The target is a bacterial protein-L-isoaspartate O-methyltransferase, an enzyme that helps repair aged proteins. Its site for the binder is a stretch of strand surface rich in valine, bordered by loops and helices that carry acidic side chains.

Target sequence: MTDYSQSRRKMVDNQLRTNDVTDHRILDAMEAIPRERFVPASKKAIAYIDEDLPVGPADCGRVLMKPHIFGKLVQLAEIREDHVVLVVGAGAGYSAAVLSNLAASIVALEENEDLVKSATDVLVDLGIENAVVVDGPLVKGYASEGPYDVIFVDGAVETLPSVLTDQLKPLGRLVVVEGQGGAGVARLYQKSGEAVSSRFGFNAAAGLLPGFAAAEEFVF

The starting design is a helical minibinder of 66 residues: SAFDRFDGLPRAIRIALRELARKYSDEENEELAELLAEQSRRTGRISKRDIYDLADLVAERARRRQ

Predicted structure:
């Protein structure tokens, strides 16, 4: 059995701390969660490289977000231990597992049935009891278990649907990478009163989630 | 619902039960609820593994009644 503990510690020291991830809870959570359990068997040897990694059925377009972008996005969300969090695009389940160490409850939404099963299985195998994978279209969020203190979008969108920010509690926060093609930016959305505002977080590239491409428009 | 008796359990467990309730018949959910209650009496707790293992058992029993 290969021991990934040193690689995991090196990820924290050399990819997270060096990229302004300074919240000790995040550093501890990412050192505790075995990232190699969330990648295909053929990819375990490179599980800790600071790159997006393909997950799920071949060519399905889903990736596990690279560590430093993920860590920075989690930090931008300012998750508290009493928070209820929605993960949009649970994928292989890694983000749900990490966030389970930071928050009270994780609802992890995924629409790919192979990924729903594998993410559920790995969370059960790791004994993670406060995160649950739910099945449904990513673009619709998961209103029946909402509203949420934080919505963590585990990938990129071209246009963020308002239905997601509608599912935030008052003063709730949503983090997302907006844009594709390597020009993306991580943004923070927050409810304040009746309005949702947003601000720039940091430059980020992430894999586009299914269903979040810009709508086709007619040109006359 | 068949799972109302479990409303005191942790949130993630309650969500898992609601998700299963949408997928299974009323008869399957009643059987699952009884098996979970027995598990709770025997061991003092219900885990996500218990829920999914017992759900698989209930689904297999339902298939055999076909």
């Amino acid at each position: 059995m290969t021991d990934y503990s040193q690689s995991r510690r090196k990820m924290v020291d050399n990819q997270l701390r060096t990229n302004d991830v300074t919240d000790h809870r995040i550093l501890d959570a990412m050192e505790a969660i075995p990232r190699e359990r969330f990648v295909p068997a053929s990819k375990k040897a490179i599980a800790y490289i600071d790159e997006d990694l393909p997950v799920g059925p071949a060519d399905c377009g889903r990736v596990l977000m690279k560590p430093h972008i993920f860590g920075k996005l989690v930090q931008l969300a300012e998750i508290r231990e009493d928070h209820v969090v929605l993960v949009v695009g649970a994928g292989a389940g890694y983000s749900a597992a990490v966030l389970s160490n930071l928050a009270a409850s994780i609802v992890a939404l995924e629409e790919n049935e192979d990924l729903v099963k594998s993410a559920t299985d790995v969370l059960v195998d790791l004994g993670i009891e406060n995160a649950v994978v739910v099945d449904g279209p990513l673009v619709k969020g998961y209103a029946s278990e909402g509203p949420y203190d934080v919505i963590f979008v585990d990938g990129a969108v071209e246009t963020l649907p308002s239905v997601l920010t509608d599912q935030l509690k008052p003063l709730g926060r949503l983090v997302v990478v907006e844009g594709q093609g390597g020009a993306g930016v991580a943004r923070l959305y927050q409810k304040s009163g009746e309005a949702v505002s947003s601000r720039f977080g940091f430059n980020a590239a992430a894999g586009l989630l299914p269903g979040f491409a810009a709508a086709e428009e007619f040109v006359f | 619902s068949a799972f109302d008796r479990f409303d005191g359990l942790p949130r993630a467990i309650r969500i898992a039960l609601r998700e299963l309730a949408r997928k299974y018949s009323d008869e399957e959910n009643e059987e699952l609820a009884e098996l979970l209650a027995e598990q709770s009496r025997r061991t003092g707790r219900i885990s996500k593994r218990d829920i999914y293992d017992l759900a698989d058992l209930v689904a297999e029993r339902a298939r055999r009644r076909q």

The binder's helix 1 lies across target Val84, Val132 and Val134 and reaches Tyr142 and Glu145. Its helix 3 meets target Thr120, Val124, Asp125 and Glu129. All structures and effects described here are computational predictions, untested by experiment. Mutations are always in the binder, and each mutant is compared with the best design so far, called the working design.

The first mutant changes Ser47 to His and Tyr52 to Trp. Ser47, in a loop, only grazes target Glu129, while Tyr52 in helix 3 rests on Thr120 and Val124. Predicted binding is greatly reduced. Trp52 keeps Thr120, but both it and binder Lys48 lose their packing on Val124, although binder Arg49 gains a hydrogen bond to that residue's backbone. The larger ring may fit poorly here, but His47 could also contribute.

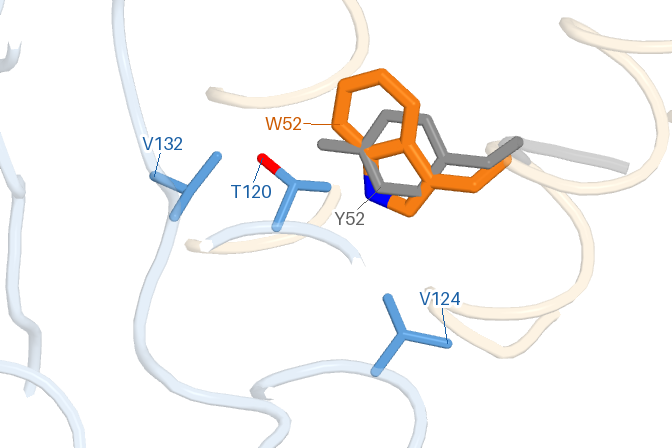
Tyr52 to Trp beside target Thr120 and Val124, with the old side chain gray, the new one orange and target residues blue. In every panel, a dashed line is a polar contact in that particular model; the discussion ignores those that don't recur across predictions.

Next, Ala16 to Met is paired with Arg49 to Phe. Ala16 in helix 1 scarcely reaches target Val132; Arg49 in helix 3 lies against Val124 and forms a salt bridge with Asp125. The pair is predicted to be deleterious. Met16 packs against Val132 and Phe49 against Val124, but the salt bridge disappears, as does a hydrogen bond from binder Arg11 to target Ser105. The added nonpolar contact probably fails to repay these losses.

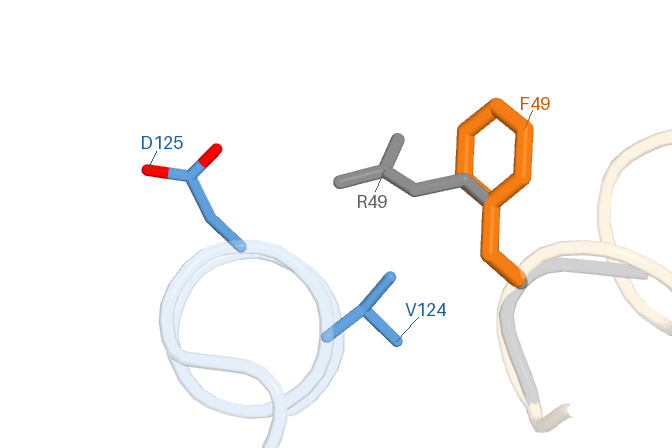
Arg49 to Phe, with target Val124 and Asp125.

Arg22 in helix 1 donates a hydrogen bond to target Tyr142. Changing Arg22 to Phe, alone, is predicted to be severely damaging, and the binder can no longer be placed reliably. A phenyl ring cannot donate that bond, which suggests a need for a polar side chain here.

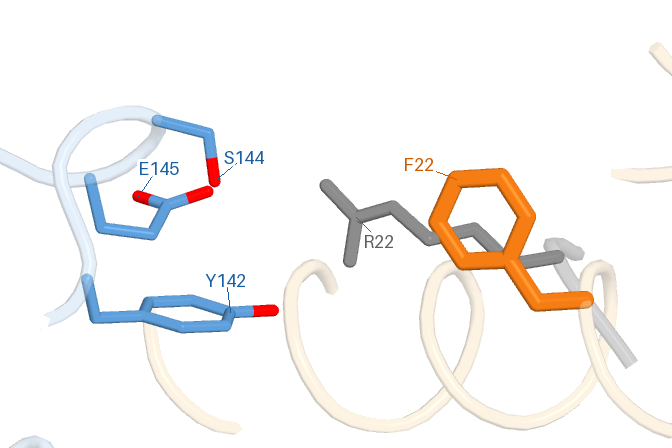
Arg22 to Phe near target Tyr142, Ser144 and Glu145.

Another mutant combines Ala12 to Lys with Tyr52 to Ile. Ala12 in helix 1 sits against target Asn130, and Tyr52 covers Thr120 and Val124. Predicted binding falls sharply, with no dependable model of the complex. Lysine may crowd a space suited to alanine, or isoleucine may lack the ring's reach.

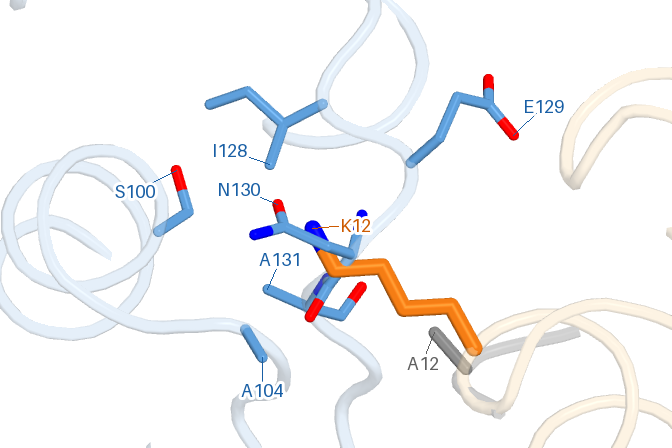
Ala12 to Lys, overlaid on the working design's pose, near target Glu129, Asn130 and Ala131.

Ile15 to Val is tested with Ser40 to Arg. Ile15 in helix 1 contacts target Val132 and Glu145, whereas Ser40 in helix 2 has no lasting contact with the target. Predicted binding is improved, and this mutant becomes the working design. Val15 keeps both partners, and Arg40 stays off the interface. Nearby, binder Arg11 gains a salt bridge with Glu145 and binder Ala16 settles onto Val132. The smaller valine may let the helix seat more closely, though neither mutation is tested alone.

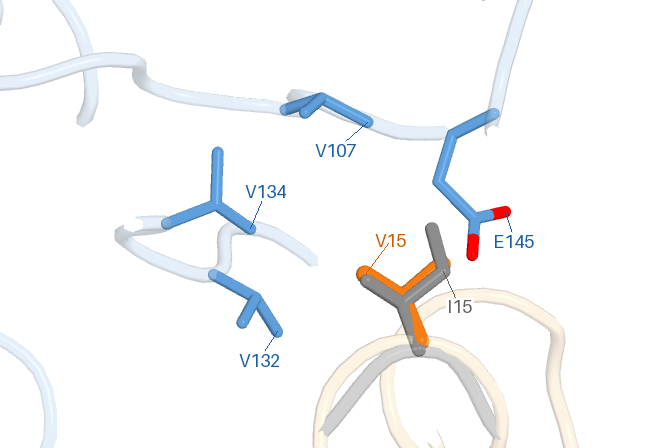
Ile15 to Val among target Val107, Val132, Val134 and Glu145.

The following mutant carries Ala16 to Met, Arg18 to Ala and Arg49 to Leu. Ala16 now touches target Val132, Arg18 in helix 1 pairs with Glu145, and Arg49 engages Val124 and Asp125. Together the mutations are predicted to be strongly deleterious, and no trustworthy binding arrangement emerges. Removing two salt bridges to an acidic surface is a plausible cause.

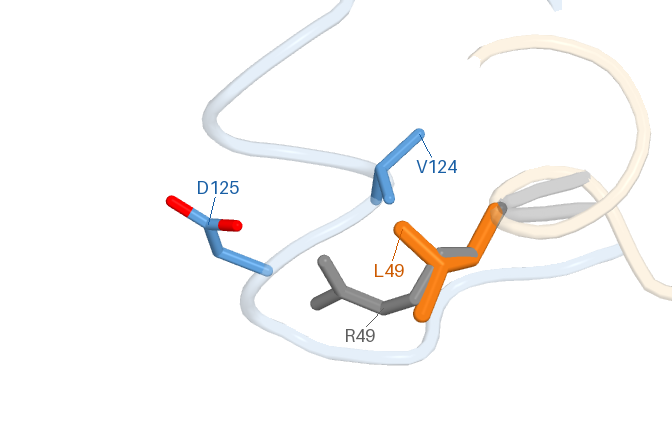
Arg49 to Leu, superimposed on the working design's pose, with target Val124 and Asp125.

Lys48 to Met alters a helix 3 residue that packs against target Val124 and Glu129 and hydrogen bonds to the backbone of Ile128 and Ala131. The mutation is predicted to be beneficial and is carried forward. Met48 retains only the packing on Glu129 and a hydrogen bond from its own backbone to that residue, while binder Ala16 loses its packing on Val132. These contacts do not explain the gain. One possibility is that methionine avoids the cost of partly burying a charge.

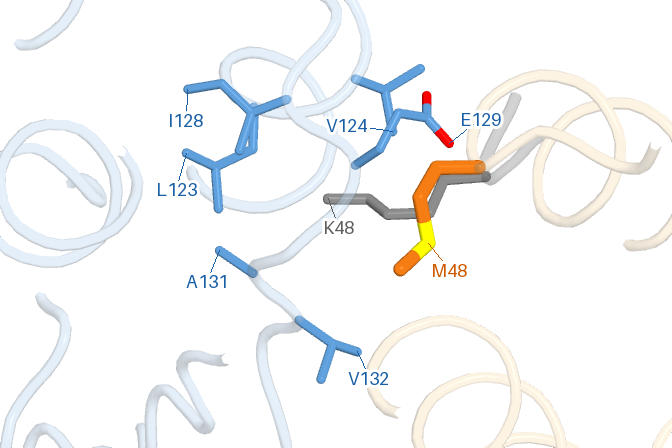
Lys48 to Met beside target Val124, Ile128, Glu129 and Ala131.

Met48 to Gln and Arg49 to Gln then replace neighbors that hold target Glu129 and, in the arginine's case, Val124 and Asp125. The result is a large reduction in predicted binding. Gln48 keeps the backbone bond to Glu129 but trades its packing there for a hydrogen bond to the backbone of Ala131. Gln49 stays on Val124 without the salt bridge. Either loss could be responsible.

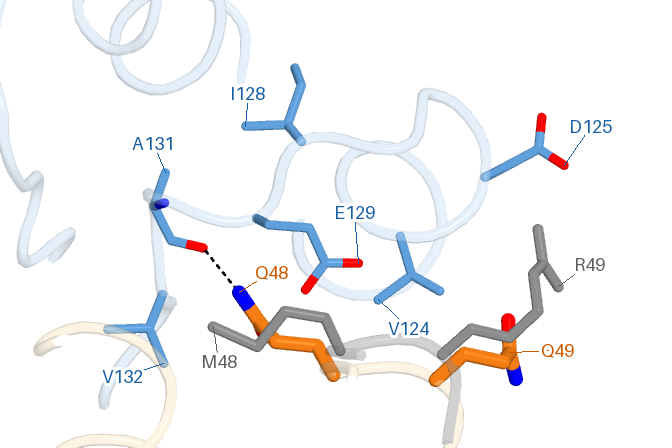
Met48 to Gln and Arg49 to Gln, with target Val124, Asp125, Glu129 and Ala131.

A further mutant joins Arg18 to Trp, Met48 to Glu and Arg49 to Leu, at positions whose target partners include Glu145, Glu129 and Asp125, respectively. The combination is predicted to be highly damaging and leaves the binder's placement uncertain. Two positive charges are removed and a negative one added, which probably suits this acidic site poorly.

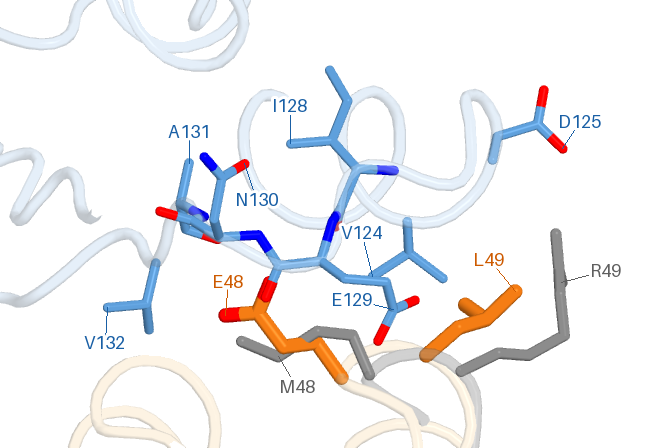
Met48 to Glu and Arg49 to Leu, overlaid on the working design's pose, near target Val124, Asp125 and Glu129.

Arg18 to Lys changes only the residue that forms a salt bridge with target Glu145. Predicted binding is essentially unchanged, and the working design keeps arginine. Lysine makes the same bridge, and binder Ala12 picks up contacts with target Ala131 and Val132. Charge seems to matter more at position 18 than the group that carries it.

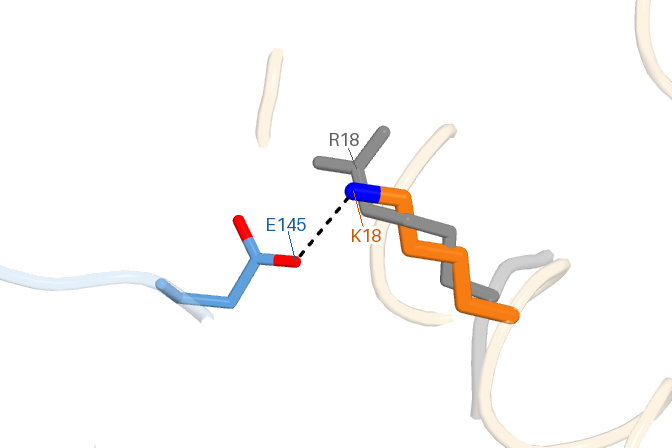
Arg18 to Lys opposite target Glu145.

Arg11 to Phe comes with Ile13 to Leu and Ser47 to Thr. In the working design, Arg11 in helix 1 lies on target Val84 and Ser105 and hydrogen bonds to the backbone of Glu145; the other two residues merely brush Glu129. This set is predicted to be advantageous, and all three mutations enter the working design. Phe11 gives up the hydrogen bond but extends its packing to Val107, while Leu13 and Thr47 remain marginal. A nonpolar ring plausibly suits these valines, although its contribution is not isolated.

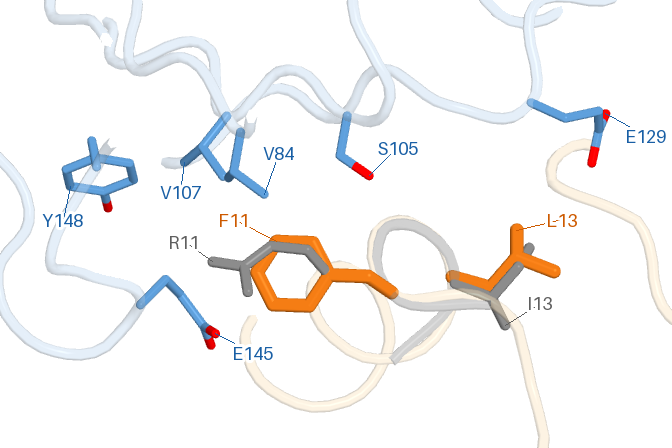
Arg11 to Phe and Ile13 to Leu, with target Val84, Ser105, Val107 and Glu129.

The next mutations are Arg5 to Gln, Leu13 to Gln and Tyr24 to Phe. Arg5 and Tyr24 lie in loops without stable target contacts, and Leu13 in helix 1 just reaches target Glu129. The changes are predicted to be neutral and are not retained. Gln13 hydrogen bonds to Glu129 and binder Ala12 gains packing, but binder Arg22 loses a bond it has been making to the backbone of target Asp135. These effects may cancel.

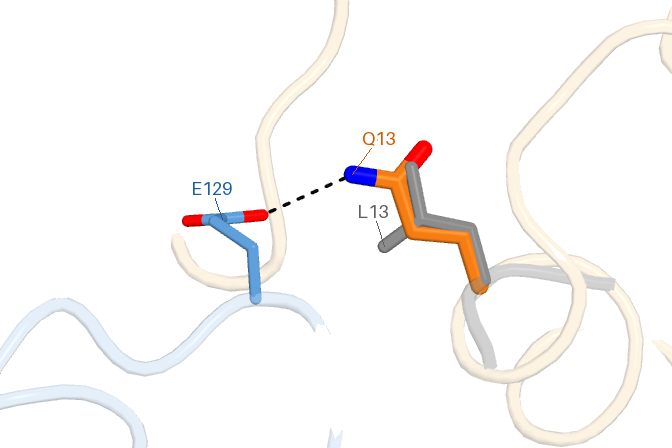
Leu13 to Gln beside target Glu129.

Phe11 to His and Val15 to His both face the strands, where Phe11 covers target Val84, Ser105 and Val107, and Val15 meets Val132 and nearby Glu145. Predicted binding drops steeply. His15 adds packing on Val107 and a hydrogen bond to Glu145, but His11 keeps only a faint contact with Ser105. Polar imidazole rings are probably poor covers for a patch of valines.

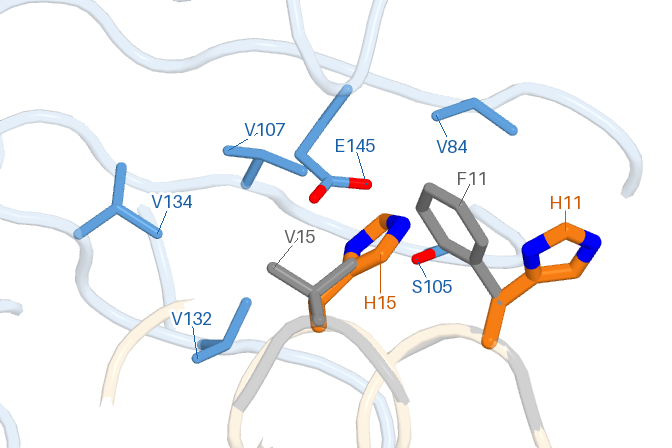
Phe11 to His and Val15 to His, with target Val84, Val107, Val132 and Glu145.

Asp4 to Gly, Leu20 to Ile and Tyr24 to Gly affect two loop residues and, at position 20, helix 1. None has a persistent target partner. The mutations are predicted to be tolerated, with no clear gain, so the working design stands. The replacements also stay off the interface, which likely accounts for the result.

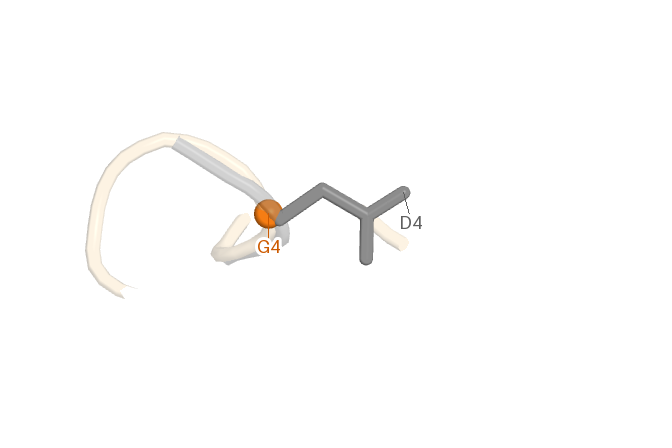
Asp4 to Gly, with no target residue close enough to draw.

Phe11 to Tyr is combined with Met48 to Ile, changing the ring over target Val84, Ser105 and Val107 and the side chain against Glu129. Predicted binding is reduced. Tyr11 hydrogen bonds to Glu145 but loses Val107, while Ile48 keeps the contacts of methionine. The hydroxyl may draw the ring away from the valines, or branched isoleucine may sit less comfortably in the helix.

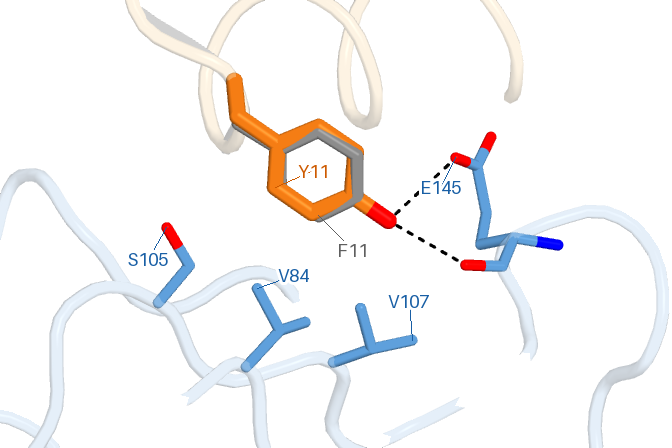
Phe11 to Tyr among target Val84, Ser105, Val107 and Glu145.

The best design of the series therefore carries Arg11 to Phe, Ile13 to Leu, Ile15 to Val, Ser40 to Arg, Ser47 to Thr and Lys48 to Met. Its predicted binding is greatly improved over the start, and its interface is modelled with confidence.

Final sequence: SAFDRFDGLPFALRVALRELARKYSDEENEELAELLAEQRRRTGRITMRDIYDLADLVAERARRRQ

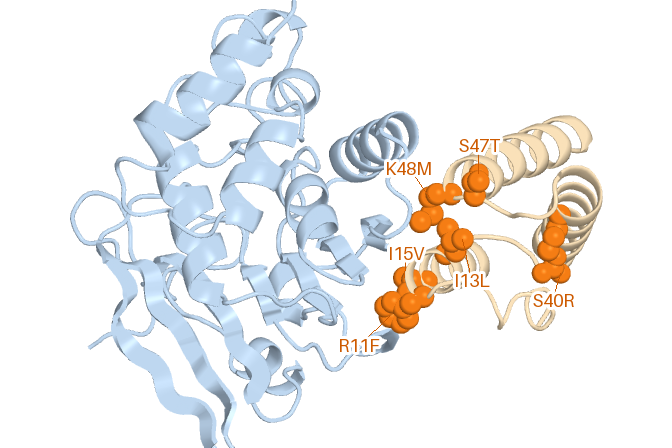
The final complex, with the target pale blue, the binder pale orange and side chains that differ from the start as orange spheres.

For this target, the predictions favor nonpolar packing on the valines, with positive charges facing the surrounding acids. In binder helix 1, that means phenylalanine at 11 over target Val84 and Val107, alanine at 12 against Asn130, and compact valine at 15 on Val132. Position 18 takes arginine or lysine to pair with target Glu145, while binder Glu19, Arg22 and Lys23 supply polar contacts around target Asp135 and Tyr142. In helix 3, the preference is for methionine at 48 against target Glu129, arginine at 49 for Asp125, and tyrosine at 52 across Thr120 and Val124. The predictions disfavor phenylalanine at 22. On the less direct evidence of combined mutations, they also argue against polar rings at 11 and 15, glutamine or glutamate at 48, losing the charge at 49, and replacing Tyr52 with tryptophan or isoleucine.